# Fitting an antibody to a bacterial UPF0033 protein

An arginine sits on a loop of this bacterial UPF0033 domain-containing protein, at a site spanning a helix and strands that mix hydrophobic and charged side chains. Our binder is an antibody Fv. Every structure and binding outcome here is computed, not measured.

Target: MTSAKILDVRGLSCPEPAMLTREALLSLGKGTLIVLSDSATSCHNIERTGKLAGWKAEVADEDDHSYRITLTK

Starting design: VH: QVQLVQSGAEVKKPGSSVKVSCKASGYTFTSYNINWVRQAPGQGLEWMGWIYPRDDRTYYNPKFKGRVTITADKSTSTAYMELSSLRSEDTAVYYCARNDYGNRLAYWGQGTTVTVSS VL: DIVMTQSPDSLAVSLGERATINCRSSQSLGGLLGFYFLEWYQQKPGQPPKLLIYKASTRASGVPDRFSGSGSGTDFTLTISSLQAEDVAVYYCFHSFLNDYTFGGGTKVEIK

Predicted structure:
């Protein structure tokens, strides 16, 4: 199975979402990680964490309370 | 208050399909996943998959590859699980469950008994 | 694929005594990811499962203090410090780490 890995950090408080994202990216090394977030601040921090780790980041579903961040490397 | 109310018990023949419904109330239906979990008689819990109703994205347990389809109807706040090509070992209670925060399954439906027999 | 192995399969404990249930993963769940996405569920006869512990050690709302969770890496433990009659149930660990949505096999707890 080659489907993307999913990390659901909705409901978690700063800094947990970004911290867990970084740990997941290190564990994967490359591929696709989809991160589910429920705040703009968390979404921004996840996106930045991914880019600093050398991953391409794309954000979707910016419906005030629901964000999907797709990280690829 | 969050409630998940499932459809009634079903008796099915091998080779047929079953579609179980899960009507959600008490929260914003599109904001959380609906998971499906089954339990064969005398056995443990087995995760089947989830749907995110906002965009209909699904993720399935590979064990059920090609046999399970999970859908959602936003207009009725109802999720569905359809299992095809039924076998006797698919006899089980099927639960829907909503996550709360993170990936935890905080809210459960009452269960739907599906019996597959000749 | 991660397999979650629970032990024992069943456990008989006298009222007021300690019950200990173990859950072991087939692979290291190191770091925060394993800890944050490890949960325990309680299922009483004829009822759906109920969330008991999340983040390996945090009690869900309304769960009595006698329930506690601990562990890290590959080994996690649910402890009932003083078993009560209403604690007769099957207990399941659950892991939802990176698409690995896997229940342990369950541990049936009974009154001795």
């Amino acid at each position: 199975m080659t489907s993307a890995k999913i990390l659901d950090v909705r409901g978690l408080s700063c800094p947990e979402p970004a911290m867990l994202t970084r740990e997941a990216l290190l564990s994967l090394g490359k591929g696709t990680l989809i991160v589910l977030s429920d705040s703009a601040t968390s979404c921004h921090n996840i996106e930045r964490t991914g880019k600093l780790a050398g991953w391409k980041a794309e954000v979707a579903d910016e419906d005030d309370h629901s964000y999907r961040i797709t990280l690829t490397k | 208050q969050v409630q998940l109310v499932q459809s009634g018990a079903e008796v099915k023949k091998p080779g047929s399909s079953v579609k179980v419904s899960c009507k959600a109330s008490g929260y914003t239906f599109t904001s959380y996943n609906i998971n499906w979990v089954r339990q064969a008689p005398g056995q443990g819990l087995e995760w089947m998959g989830w749907i995110y109703p906002r965009d209909d994205r699904t993720y399935y347990n590979p064990k059920f590859k090609g046999r399970v389809t999970i859908t959602a109807d936003k207009s009725t706040s109802t999720a569905y699980m359809e299992l095809s090509s039924l076998r006797s070992e698919d006899t089980a209670v099927y639960y829907c469950a909503r996550n709360d925060y993170g990936n935890r399954l905080a809210y459960w439906g009452q269960g739907t008994t599906v019996t597959v027999s000749s | 694929d991660i397999v979650m192995t629970q032990s024992p399969d069943s456990l008989a404990v006298s009222l007021g005594e300690r019950a200990t249930i173990n859950c072991r993963s087939s692979q290291s769940l190191g770091g925060l990811l394993g800890f944050y996405f490890l949960e325990w569920y309680q299922q009483k006869p004829g009822q759906p499962p109920k969330l008991l512990i999340y983040k390996a050690s945090t009690r869900a709302s309304g769960v009595p203090d006698r329930f506690s969770g601990s562990g890290s890496g590959t080994d996690f433990t649910l402890t009932i410090s003083s078993l009560q009659a209403e604690d007769v149930a099957v207990y399941y660990c659950f892991h939802s780490f990176l698409n690995d949505y896997t229940f342990g096999g369950g541990t049936k707890v009974e009154i001795k």

Numbering is sequential along each chain. Binder residues are marked VH or VL; unmarked residues, like that arginine, R10, are the target's. Each round edits the template, the best design so far.

## The loop around R10 and its flanks

Problem: Does binding survive VL Y36R and VL N99W intact?

Solution: No, predicted binding weakens sharply. In the template, VL Y36 lies against L12 and L20 and hydrogen-bonds to E16, while VL N99 bonds to the backbone of A4 and I6. The variant cannot be placed reliably, so disruption of these contacts is only a plausible cause.

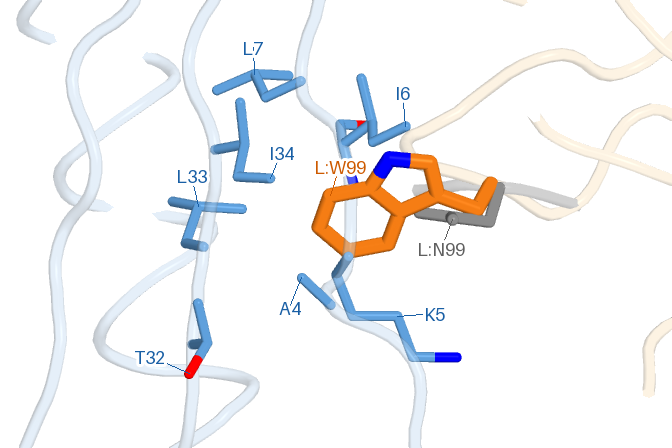
VL N99W overlaid on the template's pose near A4, K5 and I6, with the old side chain gray, the new one orange and target residues blue. Each close-up shows one of several predicted models, with close polar atoms joined by dashes; some don't hold up in repeat predictions, and the text doesn't count them.

Problem: Do VH N103R and VL T58N improve recognition of the target?

Solution: No, modelled recognition worsens. VH N103 only grazes D8, and neither new residue makes lasting contact. Elsewhere, hydrogen bonds from VH S31 to R10 and VH N99 to D8 disappear, so any effect may be indirect.

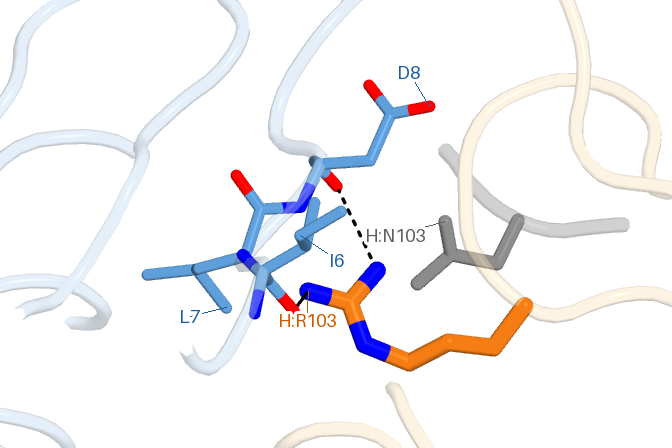
VH N103R with I6, L7 and D8.

Problem: VH Y101N with VH N103S: keep or toss?

Solution: Either; predicted binding is unaffected, and the template stays. Packing on G11 fades, while VH R104 gains a bond to the D8 backbone. The same two hydrogen bonds vanish as in the previous round, so their loss alone explains little.

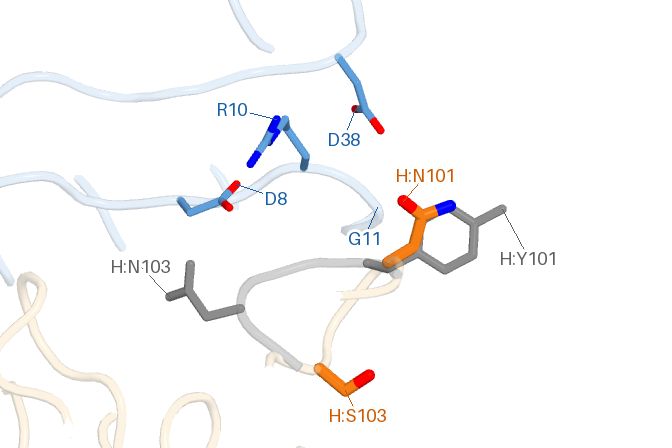
VH Y101N and VH N103S with D8, R10 and G11.

## The strand face and the helix

Problem: What do VH N33F and VH D55Y do to binding?

Solution: They greatly strengthen predicted binding, and both enter the template. VH N33 hardly reached the target, whereas VH F33 rests on I6 and L36. VH Y55 trades aspartate's salt bridge to R68 for packing against I6, L36, E62 and R68, plus a hydrogen bond to E62. Covering hydrophobic strand residues with rings probably helps, though the edits share the credit.

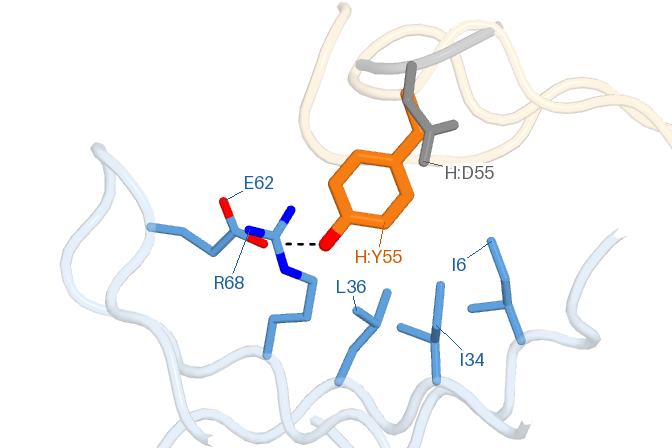
VH D55Y near I6, L36, E62 and R68, with the old binder overlaid on the new pose.

Problem: Rank VL G31R plus VL L33M against the template: which binds more strongly?

Solution: Neither; they look equivalent in the prediction, so the template stands. Methionine keeps leucine's contact with L20 and adds M19, and both new residues make backbone hydrogen bonds with E23. These extra helix contacts bring no evident gain.

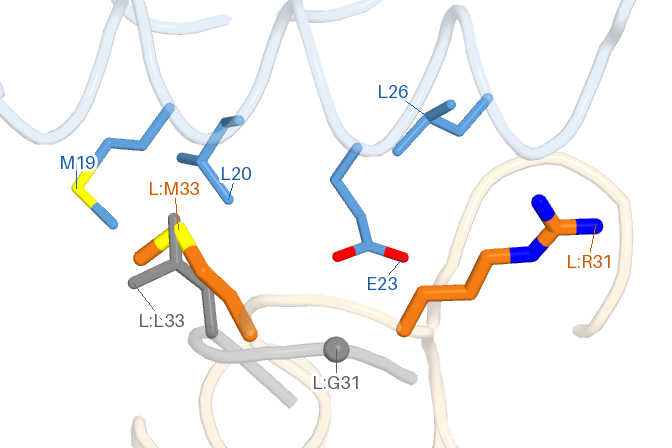
VL G31R and VL L33M with M19, L20 and E23.

Problem: Does binding survive VH Y55E and VL L98I intact?

Solution: No, it is predicted to weaken greatly. VL I98 touches L7, A24 and L28 just as leucine does, so suspicion falls on VH E55. It forms a salt bridge with R68 but abandons I6 and L36 and puts negative charge beside E62.

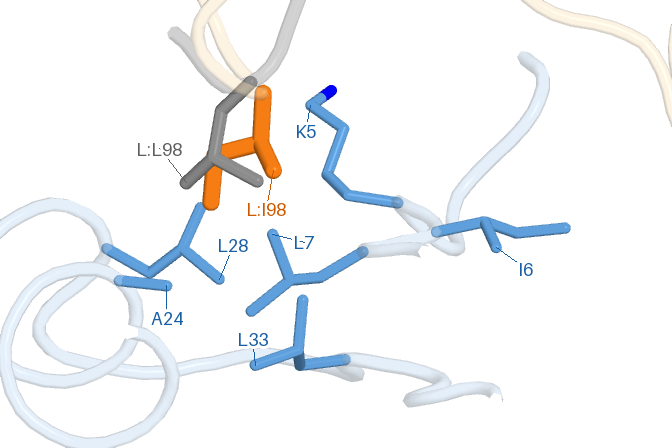
VL L98I with L7, A24 and L28.

Problem: Do VH Y55D and VH Y101R improve recognition?

Solution: No, computed recognition is far worse. VH R101 preserves packing on R10 and G11, while VH D55 replaces all the ring's contacts with a salt bridge to R68. That charge pair seems a poor substitute for buried surface.

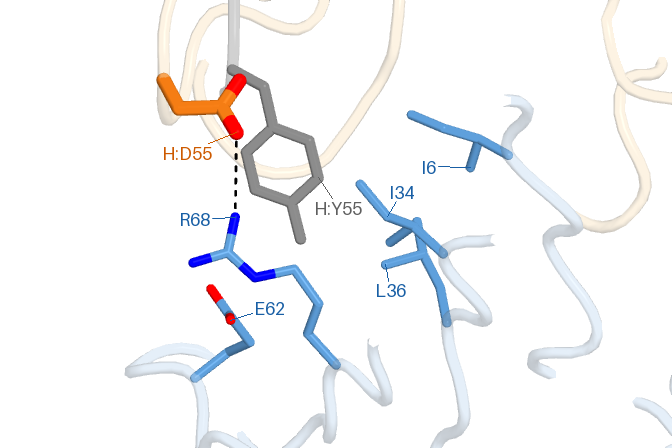
VH Y55D with L36, E62 and R68.

Problem: VH Y52L with VL F97W: keep or toss?

Solution: Toss; predicted binding worsens. VH L52 only brushes I6 and L36, which tyrosine covered, and VH Y55 loses L36 too. At VL position 97, contact shifts from S27 to E23 and A24. Thinner strand coverage may be the cost.

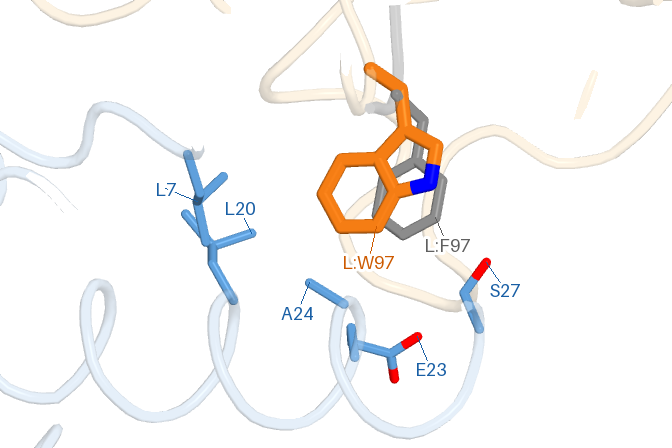
VL F97W with E23, A24 and S27.

Problem: What do VH Y55W and VL L33M do to binding?

Solution: Nothing notable; modelled binding holds steady, and neither is adopted. VH W55 exchanges I6 for I34 but retains L36, R68 and the E62 hydrogen bond, suggesting that another ring with a donor can serve. VL M33 adds contact with E23 and A24.

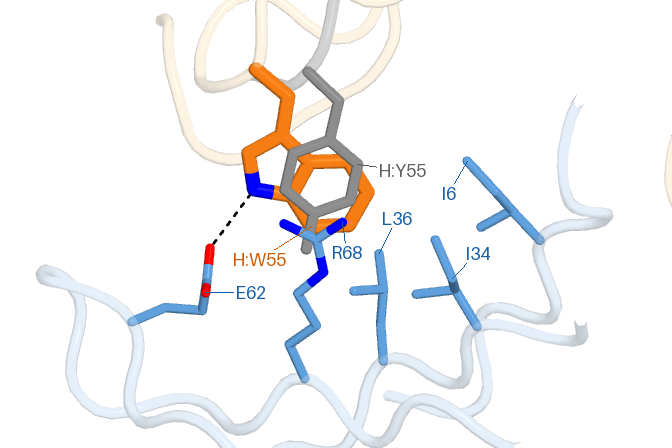
VH Y55W with I34, L36, E62 and R68.

## The rim and the acidic loop

Problem: Rank VH Y59L plus VH N103R against the template: which binds more strongly?

Solution: The variant is predicted to be stronger and becomes the template. VH Y59 only skimmed K5, and neither replacement holds the target, so direct contacts do not explain the gain. Neighbours may: VH Y52 and VH Y101 gain hydrogen bonds to R10, and VH R54 pairs with E62. VH N103R appeared earlier in a losing pair, so its own worth is unclear.

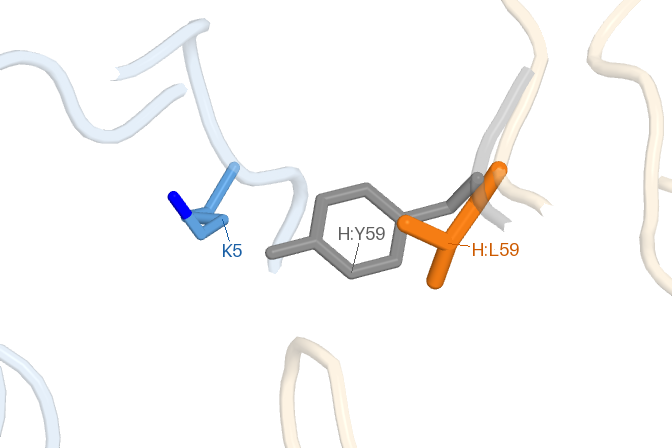
VH Y59L with K5.

Problem: Does binding survive VH S31F and VL F37V intact?

Solution: Yes, predicted binding improves, and both carry forward. VH F31 keeps the backbone bond to R10 and lies against D64, where serine made a hydrogen bond. VL V37 gives up most of the packing on L7 and L20, while VL F97 and VL L98 gain helix contacts. Either change could be responsible.

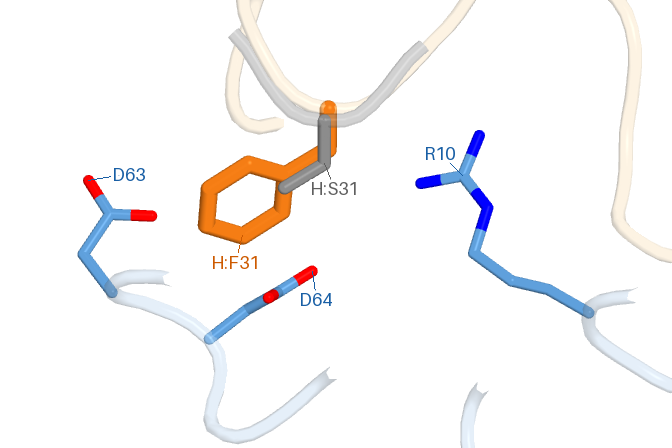
VH S31F with R10, D63 and D64.

Problem: Do VH F31Y and VL G30N improve recognition?

Solution: No; computed recognition is unaffected, and the template stays. VH Y31 reaches D63 as well as D64, and VL N30, like glycine, merely grazes E23. The added hydroxyl appears tolerated but unnecessary.

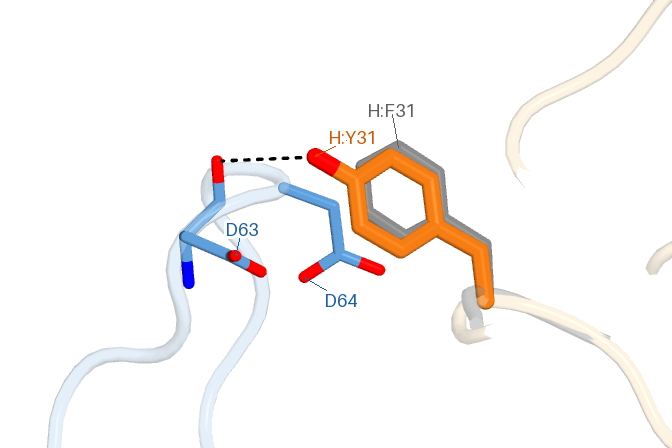
VH F31Y with D63 and D64.

## Where the strands meet the loops

Problem: VH Y55E with VH Y101R: keep or toss?

Solution: Toss; predicted binding falls steeply. Both form salt bridges, VH E55 with R68 and VH R101 with D38. These apparently cannot repay the loss of the tyrosines' contacts with L36, E62 and R10.

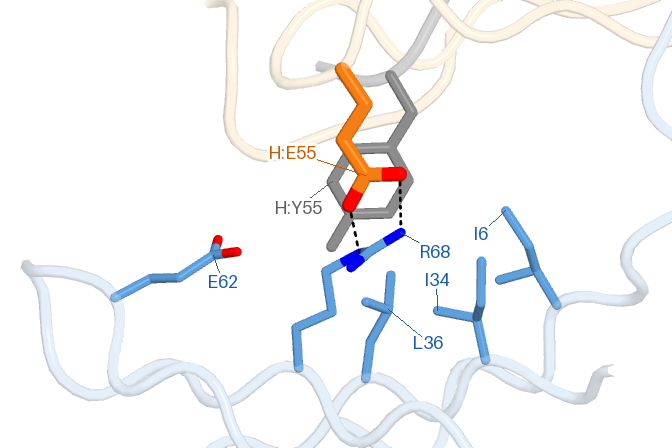
VH Y55E with L36, E62 and R68.

Problem: What do VH F31S and VH R57Y do to binding?

Solution: They weaken it in the model. VH Y57 keeps I6 and adds I34 and a hydrogen bond to R68, while VH S31 swaps packing on D64 for a hydrogen bond. Losses elsewhere may matter: VH Y55 leaves L36, and bonds from VH N99 to D8 and VH Y101 to R10 break.

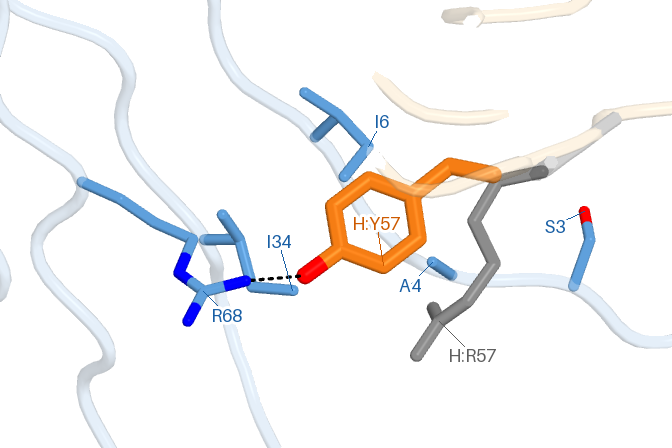
VH R57Y with I6, I34 and R68.

Problem: Rank VH Y101K plus VL N99K against the template: which binds more strongly?

Solution: The template, by a wide predicted margin. Its VH Y101 holds R10 and its VL N99 touches K5, so each lysine could face a positive charge. Repulsion remains a guess, because the variant's placement is uncertain.

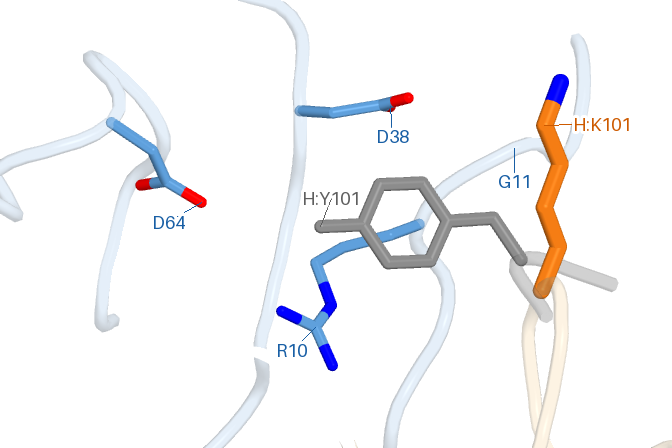
VH Y101K overlaid on the template's pose near R10, G11 and D38.

Problem: Does binding survive VH F31K and VH Y55F intact?

Solution: No, predicted binding weakens. VH K31 retains the R10 and D64 contacts. VH F55 still covers L36 and R68 but, lacking a hydroxyl, loses E62, and VH R54 loses its salt bridge to D63. The hydroxyl may matter, though this pair does not isolate it.

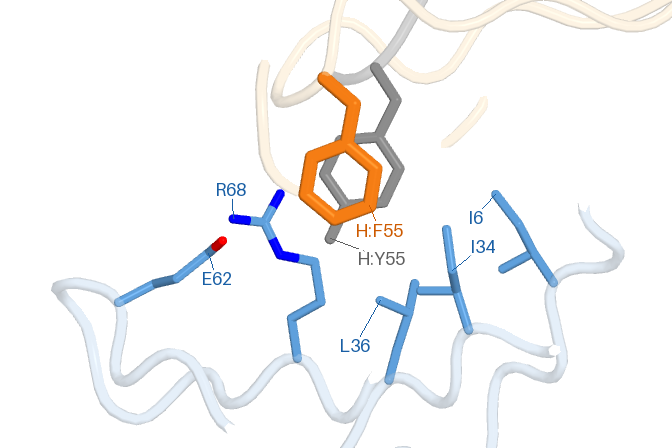
VH Y55F with L36, E62 and R68.

Problem: Do VH Y52F and VH Y55R improve recognition?

Solution: No, modelled recognition worsens greatly. There is no trustworthy pose to inspect, but VH F52 lacks the hydroxyl that bonds to R10, and VH R55 would replace a ring on L36 with a positive charge near R68.

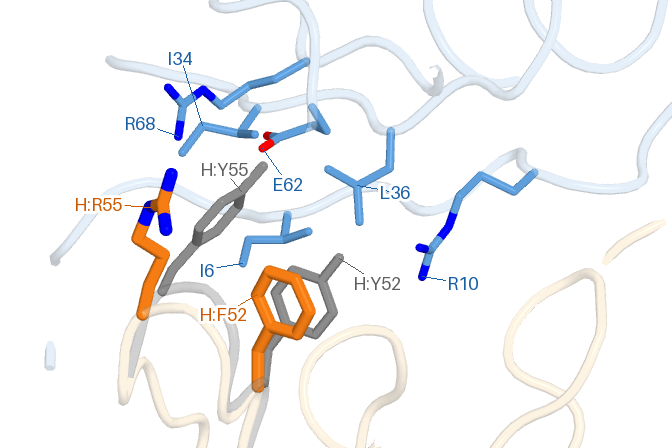
VH Y52F and VH Y55R overlaid on the template's pose near R10, L36, E62 and R68.

## What this target wants

The best design carries VH S31F, N33F, D55Y, Y59L and N103R, plus VL F37V. It is predicted to bind far better than the start, with a confidently modelled interface.

Final design: VH: QVQLVQSGAEVKKPGSSVKVSCKASGYTFTFYFINWVRQAPGQGLEWMGWIYPRYDRTLYNPKFKGRVTITADKSTSTAYMELSSLRSEDTAVYYCARNDYGRRLAYWGQGTTVTVSS VL: DIVMTQSPDSLAVSLGERATINCRSSQSLGGLLGFYVLEWYQQKPGQPPKLLIYKASTRASGVPDRFSGSGSGTDFTLTISSLQAEDVAVYYCFHSFLNDYTFGGGTKVEIK

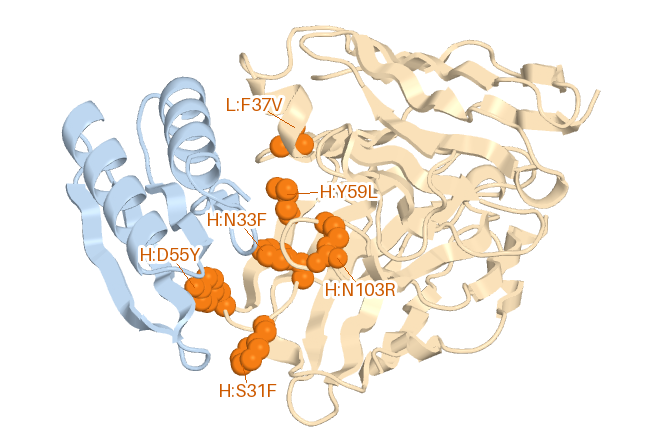
The final complex, with the target pale blue, the binder pale orange and side chains that differ from the start as orange spheres.

The predictions favor aromatic cover over I6 and L36, supplied by VH F33, W50, Y52 and Y55. At VH position 55, they prefer a ring that can donate a hydrogen bond to E62: tyrosine or tryptophan.

Around R10, they favor hydrogen bonds from VH Y52, VH Y101 and the binder's backbone, with a ring at VH position 31 against D64. VH R54 pairs with E62, D63 and D64, and VH N99 bonds to D8. On the helix, VL L33, Y36, F97 and L98 provide hydrophobic packing, while VL K55 pairs with E16.

Since the edits come in pairs, the warnings are inferences. The predictions disfavor charge at VH position 55, even when it buys a salt bridge, along with losing the ring at VH position 52 or placing positive side chains beside R10 and K5.